The starting design is a 78-residue minibinder that lays its first strand and its helix against the strands of its target, a putative nickel-responsive regulator.

Target sequence: MQRVTITLDDDLMAEIDAFMSARGYGNRSEAIRDLVRAGFGELGTGGDDDRPCVAALVYVFDHERRDLARRLTNAHHDHHDLSLATTHVHLDAETCMEVALLRGAVGEVRHFADHVMAERGVRHGRLVTVPADDAGGTETGQPRHDHSHSD

Starting design: GLPPPPRDGRLIIFRFNIRGLYIDIYIYIYRREGVRVYAFADGDLLRAAERIAEAIADVFRELFRTPVAPVVVRERRR

Backbone model:
């Protein structure tokens, strides 16, 4: 592990402190490392939207809202060329988590993910990208087992 | 190793195949103890597996206010 000393202006430091407070970070170094890694994700894809990538999109929604479930189904259908697999997890009677494995041009994957995460009723959306130049295989993200012992 | 399937809970398993390299994610949901997330990946995918596992863990932590142990990420053995 290397030690680095940096100088940040007061406005940026205030933004970092606000981020730490909102996310519950107790360690400034940890928060900064996470922000830097997020920045590398953006910079690695920001200048080459035609580059192929693989990604995982994780989000939560209320599956009892039939208009939302239909809109999400339509979004996936309209972008079926990006979707390799989608895993639907019932967290409770009202709440579902979906994990979607996506493949396509970075710009298209990012645009689709932004569309889904911006839908009213979609919560906790995260897009995770895998290094694009090595992402060429056939993928499935389906669960192998659901071991529910309901109570 | 991995814990046995929860007696009072759920076990959800994902496998992602990216160019013949794998990420396996195991989500243990316990009624009272909370959630544990394990990820196993081929070496080139370890960072991606960690990020996916952390995204899943954050969902449980934020939505249900339930204890979520730090995610455990290991290289897959072949």
């Amino acid at each position: 592990m290397q030690r680095v000393t940096i100088t940040l202006d007061d406005d940026l430091m205030a933004e970092i402190d606000a981020f730490m407070s909102a996310r519950g970070y107790g360690n400034r170094s940890e928060a900064i490392r996470d922000l830097v890694r997020a920045g590398f994700g953006e910079l690695g894809t920001g200048g080459d939207d035609d580059r192929p990538c693989v990604a995982a999109l994780v989000y939560v929604f209320d599956h009892e809202r039939r208009d939302l479930a239909r809109r999400l189904t339509n979004a996936h259908h309209d972008h079926h060329d990006l979707s390799l697999a989608t895993t639907h997890v019932h967290l409770d009677a009202e709440t579902c988590m979906e994990v979607a494995l996506l493949r396509g041009a970075v710009g298209e994957v990012r645009h689709f993910a932004d569309h889904v995460m911006a839908e009213r009723g979609v919560r906790h959306g995260r897009l995770v990208t895998v290094p694009a130049d090595d992402a060429g295989g056939t993928e499935t993200g389906q669960p192998r087992h659901d071991h529910s012992h309901s109570d | 190793g991995l814990p046995p399937p929860p007696r009072d809970g759920r076990l959800i398993i994902f496998r992602f195949n990216i160019r013949g390299l794998y990420i396996d994610i195991y989500i243990y949901i316990y009624r009272r103890e909370g959630v544990r997330v394990y990820a196993f990946a081929d070496g080139d995918l370890l960072r991606a597996a960690e990020r996916i596992a952390e995204a899943i863990a954050d969902v449980f932590r934020e939505l249900f206010r339930t204890p979520v142990a730090p995610v455990v990420v290991r290289e897959r053995r072949r």

On the binder's strand, I12, F14, F16 and I18 cover a largely nonpolar surface including target V54, V89, V99 and L101. Along its helix, I52, A55, I56, V59 and F60 rest on target A56, V58, V60, L91 and M97, while binder D58 and E62 form salt bridges with target R126.

Every gain, loss and tie below, like every structure, is computed rather than measured. Each trial alters the current lead, the best design up to that point.

Trial 1. If we swap in R10K, is the binder predicted to hold the target any differently?

Result: Yes, it loses hold. Both arginine and lysine at this strand position hydrogen-bond to the backbone of target H90. The pose shifts, but the contacts do not clearly explain the loss. The starting design remains the current lead.

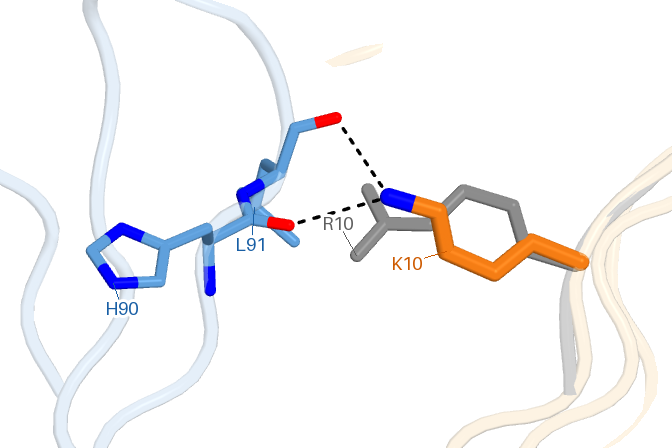
R10K beside target H90 and L91, with the old side chain gray, the new one orange and target residues blue. Only one of the repeated predictions is pictured each time, with dashes for its possible hydrogen bonds; only those that persist from model to model count as bonds in the text.

Trial 2. Is predicted binding lower or higher after F14M and R51L?

Result: Much lower. Binder F14 had covered target T87, V89 and V99, while R51 on the helix lay against target V128. The variant cannot be placed reliably, so neither substitution can be singled out. Both are dropped.

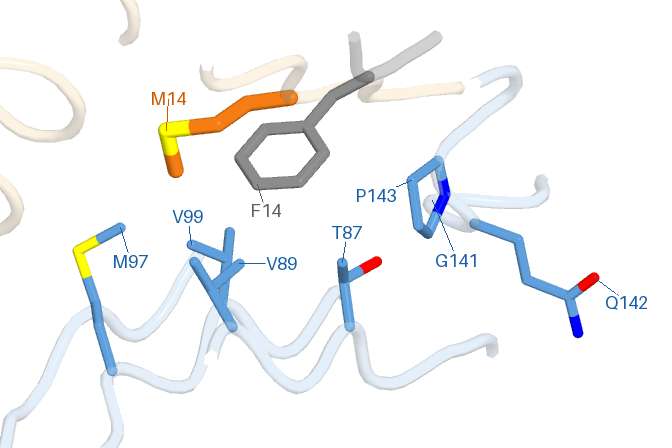
F14M, overlaid on the earlier pose, near target T87, V89 and V99.

Trial 3. Quick check on R7Y with R19D: predicted gain, loss, or wash?

Result: Gain. Binder loop residue 19 trades a salt bridge with target D134 for one with target R103, and in the shifted pose binder I18 reaches target L101. Loop position 7 makes no lasting contact in either form, so the charge reversal is the likelier cause. Both substitutions enter the current lead.

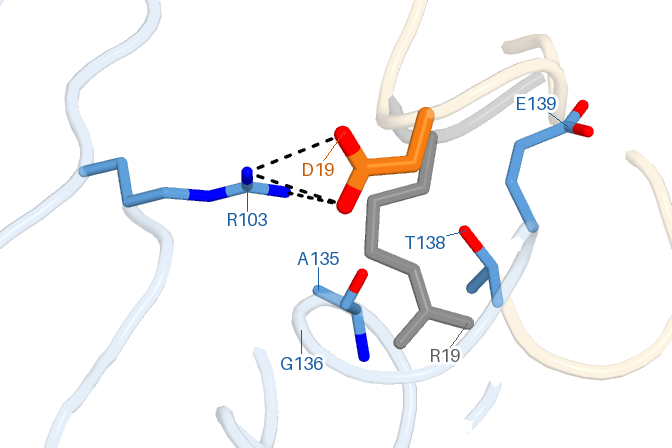
R19D near target R103, A135 and G136.

Trial 4. With F14L and L63F, would you expect a stronger or weaker binder?

Result: Neither; comparable to before. The smaller L14 keeps target T87 but lets go of V89, M97 and V99. On the helix, F63 retains target H124 and adds V60, T95 and R123. The two effects may cancel, or both may be small. The current lead stands.

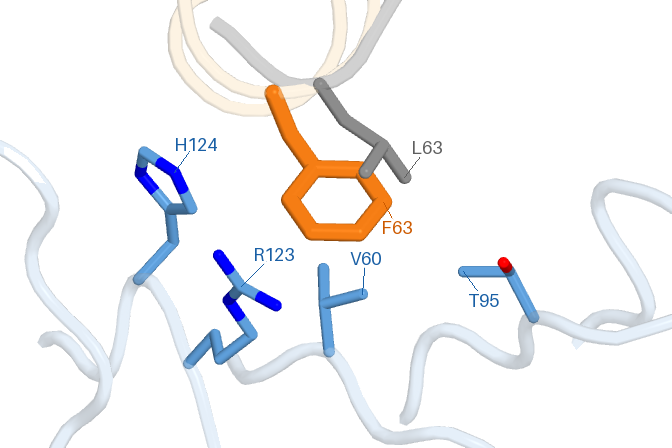
L63F among target V60, T95, R123 and H124.

Trial 5. If we swap in F14D and L63I, does the modelled hold on the target change?

Result: Yes, it weakens greatly, and no dependable pose emerges. Binder L63 had touched target H124, and F14 had covered target T87, V89, M97 and V99. Burying aspartate's charge on that mostly nonpolar patch is probably costly, though L63I may contribute. Neither is kept.

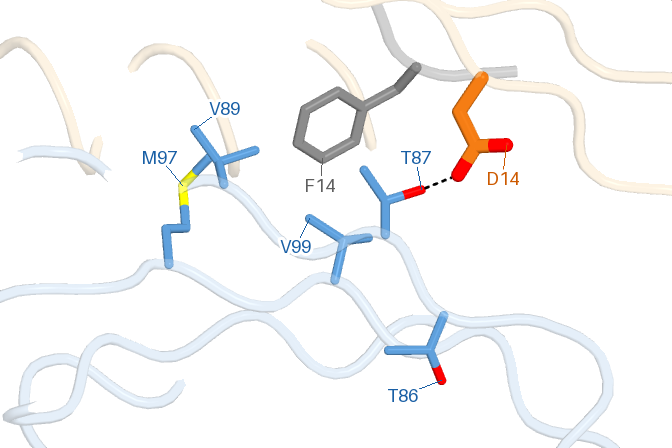
F14D near target T87, V89, M97 and V99.

Trial 6. Is computed binding lower or higher after A55I and D58S?

Result: Lower. On the helix, I55 adds target V128 to alanine's contacts with V58 and R126, but S58 gives up the salt bridge to target R126. The missing charge could be responsible, as could extra bulk nudging the helix aside. Both are discarded.

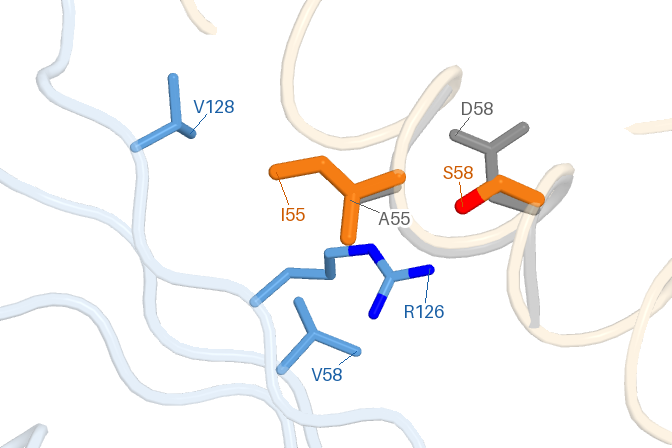
A55I and D58S beside target V58, R126 and V128.

Trial 7. F16Y with I56M: is the prediction a gain, a loss, or a wash?

Result: Wash. On the strand, Y16 keeps target V99 and L101, adds A85 and hydrogen-bonds to T87. On the helix, M56 retains target V99 but loses V58 and M97, perhaps offsetting the new bond. The current lead is unchanged.

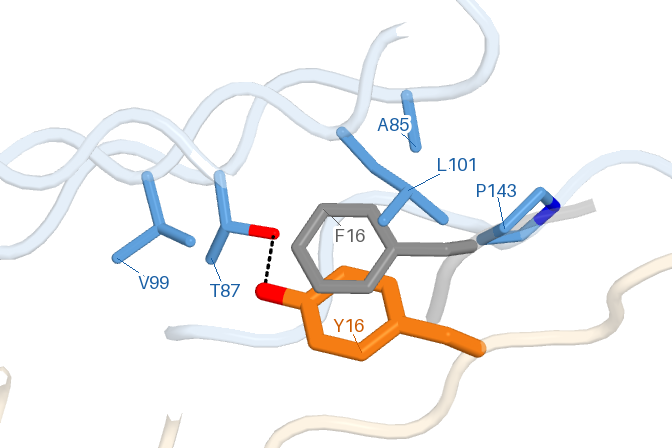
F16Y among target A85, T87, V99 and L101.

Trial 8. Would I18M and A55W give a stronger or weaker predicted binder?

Result: Far weaker, with no trustworthy placement. Binder I18 had rested on target V54 and L101, and A55 on target V58 and R126. Tryptophan may not fit where alanine sits so close to the target, although its effect cannot be separated from methionine's. Neither is carried forward.

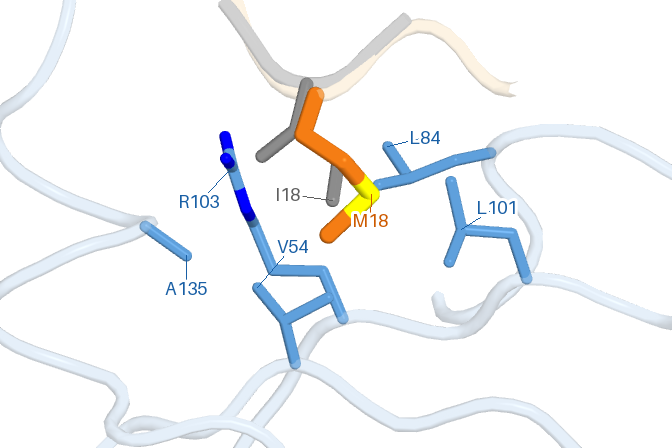
I18M, overlaid on the earlier pose, near target V54, L84 and L101.

Trial 9. If we swap in L63E, is the binder expected to hold on any differently?

Result: Yes, it holds on better. Leucine simply leaned on target H124. Glutamate keeps that contact, hydrogen-bonds to the histidine and forms a salt bridge with target R123, while binder F64 gains target T95. This lone substitution earns the credit, probably because an acid complements these two polar neighbours. E63 joins the current lead.

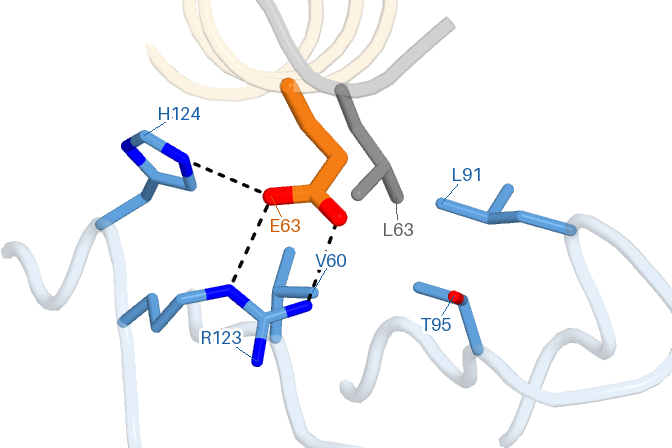
L63E beside target T95, R123 and H124.

Trial 10. Is modelled binding lower or higher after A55H and E63I?

Result: Much lower. Binder H55 adds a hydrogen bond to the backbone of target H124. I63 touches target V60 and H124 but forfeits glutamate's salt bridge and hydrogen bond, and binder V59 leaves target M97. Lost charge pairing and crowding at 55 are both plausible causes. The pair is dropped.

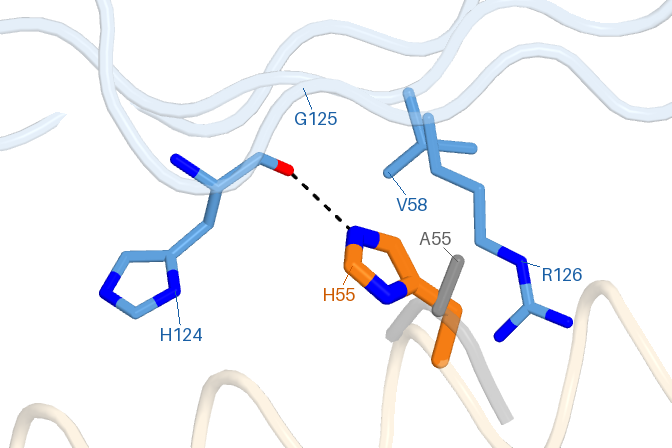
A55H near target V58, H124 and R126.

Trial 11. Quick check on V59I with E63Y: computed gain, loss, or wash?

Result: Loss. On the helix, I59 adds target V58 to V60 and M97. Binder Y63 spreads over target V60, T95, R123 and H124, hydrogen-bonding to T95 and R123. These additions apparently fail to make up for the lost salt bridge, though the larger residue 59 may also cost something. The current lead stays.

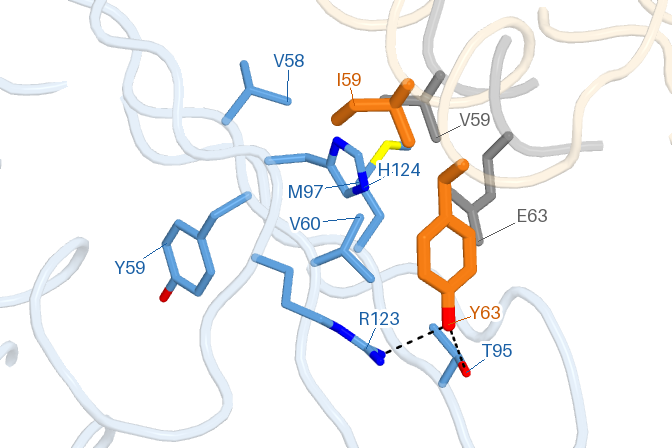
E63Y and V59I among target V58, V60, T95, M97, R123 and H124.

Trial 12. If F14S and A55W were made, would you expect a stronger or weaker binder?

Result: Far weaker. No reliable pose is found, so the explanation rests on the old contacts. Serine is probably too small and polar to cover target T87, V89, M97 and V99, and tryptophan may crowd target V58 and R126. Neither is retained.

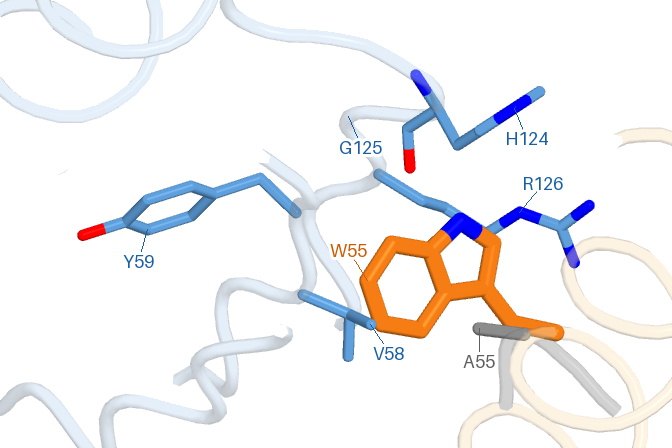
A55W, overlaid on the earlier pose, near target V58, H124 and R126.

Trial 13. If we swap in D44R and A48L, does the predicted hold change?

Result: Yes, it improves. On the helix, L48 keeps target V130 and extends to V54, plausibly filling nonpolar space that alanine left open. Binder D44 had no steady partner; R44 only grazes target D134, A135 and G136, but its charge may suit that aspartate. As the pose shifts, binder F16 gains target T87 and I18 trades target V54 for L84. The credit cannot be divided, and both substitutions enter the current lead.

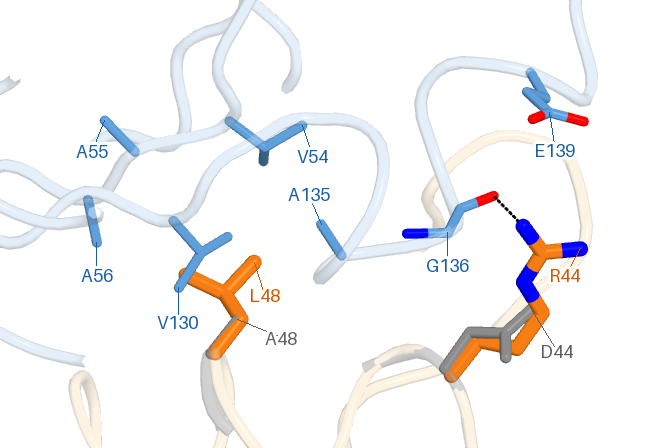
A48L and D44R near target V54, V130, A135 and G136.

Trial 14. Is predicted binding lower or higher after R47Y and E50W?

Result: Neither; essentially the same. On the helix, Y47 keeps target V130, touches A38 and removes a positive charge from beside target R37. Binder W50 lies against target R23 but loses the salt bridge to it. Relieving a repulsion may balance losing an attraction. Neither is adopted.

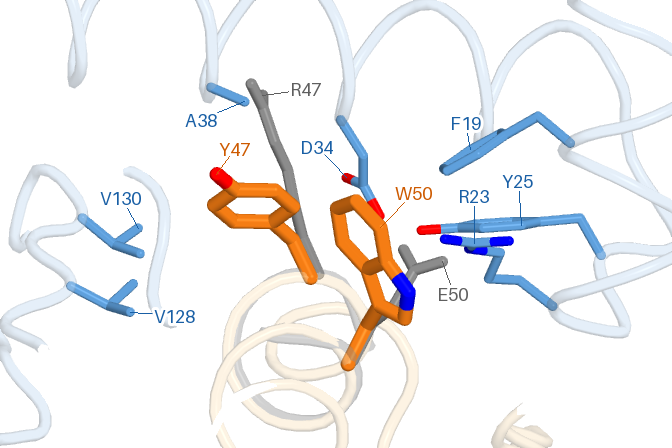
R47Y and E50W near target R23, A38 and V130.

Trial 15. V59Y with E62S: modelled gain, loss, or wash?

Result: Loss. Binder S62 surrenders both the salt bridge with target R126 and the hydrogen bond to H124. The bulkier Y59 adds target L91 and H124, but binder F60 and F64 both come away from L91, suggesting that tyrosine displaces its own neighbours. The current lead stands.

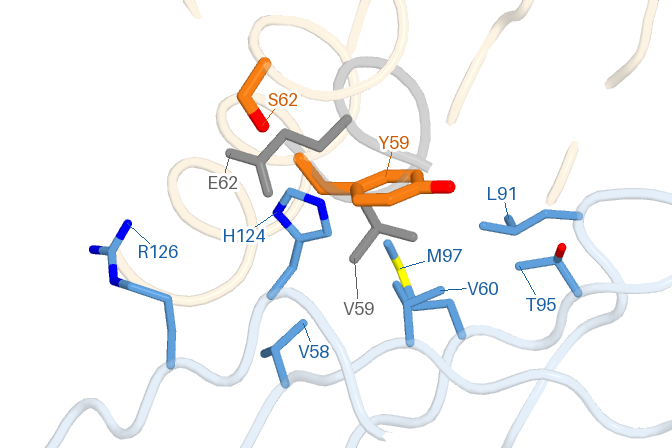
V59Y and E62S among target V60, L91, M97, H124 and R126.

Trial 16. Would F14V and E50D make the predicted binder stronger or weaker?

Result: Neither; comparable to before. Binder V14 keeps target T87 but loses V89, and the shorter D50 no longer pairs with target R23. Neither lost contact seems essential here, though binder L45 newly meets target A135 and may compensate. The pair is not kept.

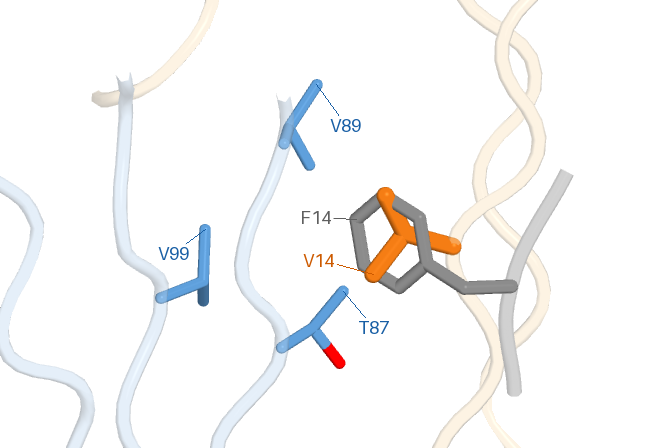
F14V beside target T87, V89 and V99.

Trial 17. If we swap in L21R and E63F, is the computed hold any different?

Result: Yes, it loosens. Position 21, on the binder's second strand, has no steady target contact before or after. Binder F63 covers target V60, T95, R123 and H124 without glutamate's salt bridge or hydrogen bond, making it the likelier cause. Both are discarded.

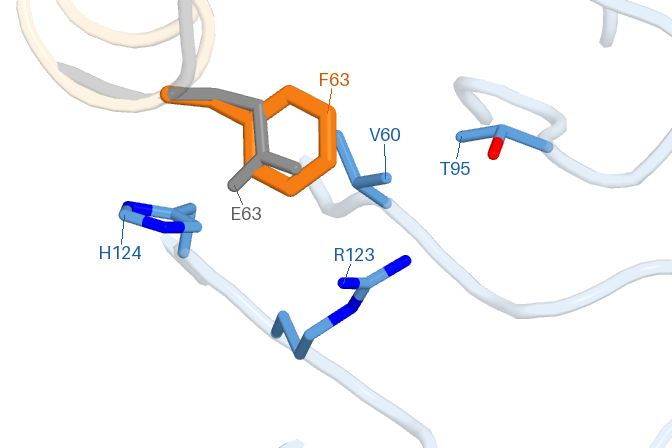
E63F among target V60, T95, R123 and H124.

Trial 18. Is expected binding lower or higher after F14L and R51L?

Result: Higher. Binder L51 rests on target V128 as arginine did, and may be a better match for that nonpolar side chain. L14 only brushes target T87, V89 and V99. In the shifted pose, binder L45 gains target A135 and E63 gains target T95. Neither substitution is isolated, and the contacts explain the gain only partly. Both are carried forward.

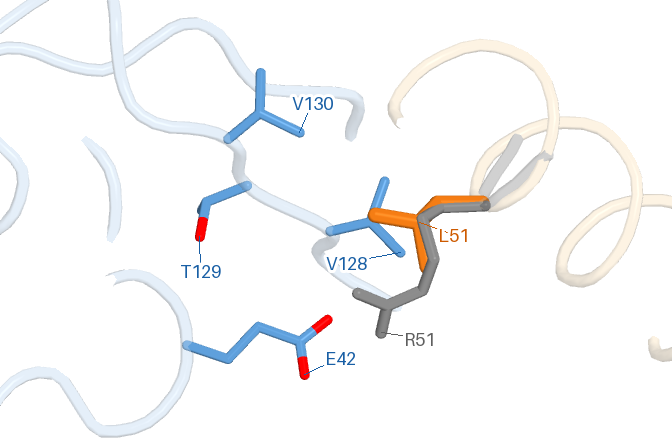
R51L near target V128, T129 and V130.

The best design overall comes from trial 18 and carries R7Y, F14L, R19D, D44R, A48L, R51L and L63E. It is predicted to bind far better than the start, with a confidently modelled interface.

Final design: GLPPPPYDGRLIILRFNIDGLYIDIYIYIYRREGVRVYAFADGRLLRLAELIAEAIADVFREEFRTPVAPVVVRERRR

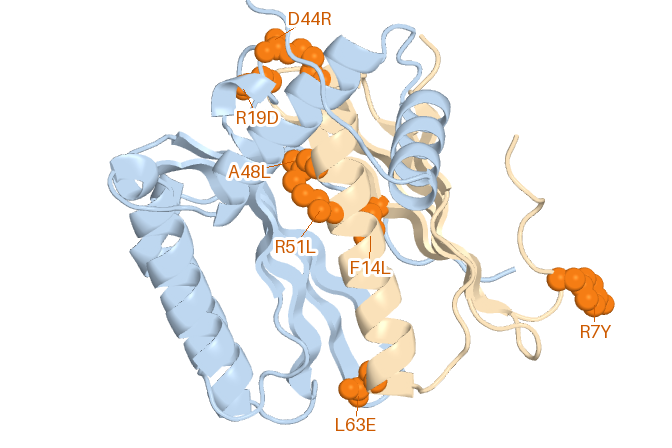
The whole final complex, with the target pale blue, the binder pale orange and side chains that differ from the start as orange spheres.

Against this target, the predictions favor a nonpolar core bordered by acidic side chains. On the binder's strand, I12, F16 and I18 cover target L84, T87, V89, V99 and L101, while R10, preferred over lysine, hydrogen-bonds to the target backbone. On its helix, L48 and L51 meet target V130 and V128, and I52, A55, I56, V59, F60 and F64 continue the nonpolar face. Around that core, binder D19 pairs with target R103, D58 and E62 with target R126, and E63 with target R123 and H124. Of the favorable substitutions, only L63E is tested alone.

Binder position 14 accepts phenylalanine, leucine or valine, whereas variants carrying aspartate, serine or even nonpolar methionine fare much worse, each alongside another substitution. Every variant that enlarges A55 or V59, or removes the acid at binder 58, 62 or 63, also loses predicted binding, again always in a pair. The predictions therefore favor keeping 55 and 59 small, preserving those acids, and avoiding aromatic rings that widen contact at the cost of the salt bridge to target R123.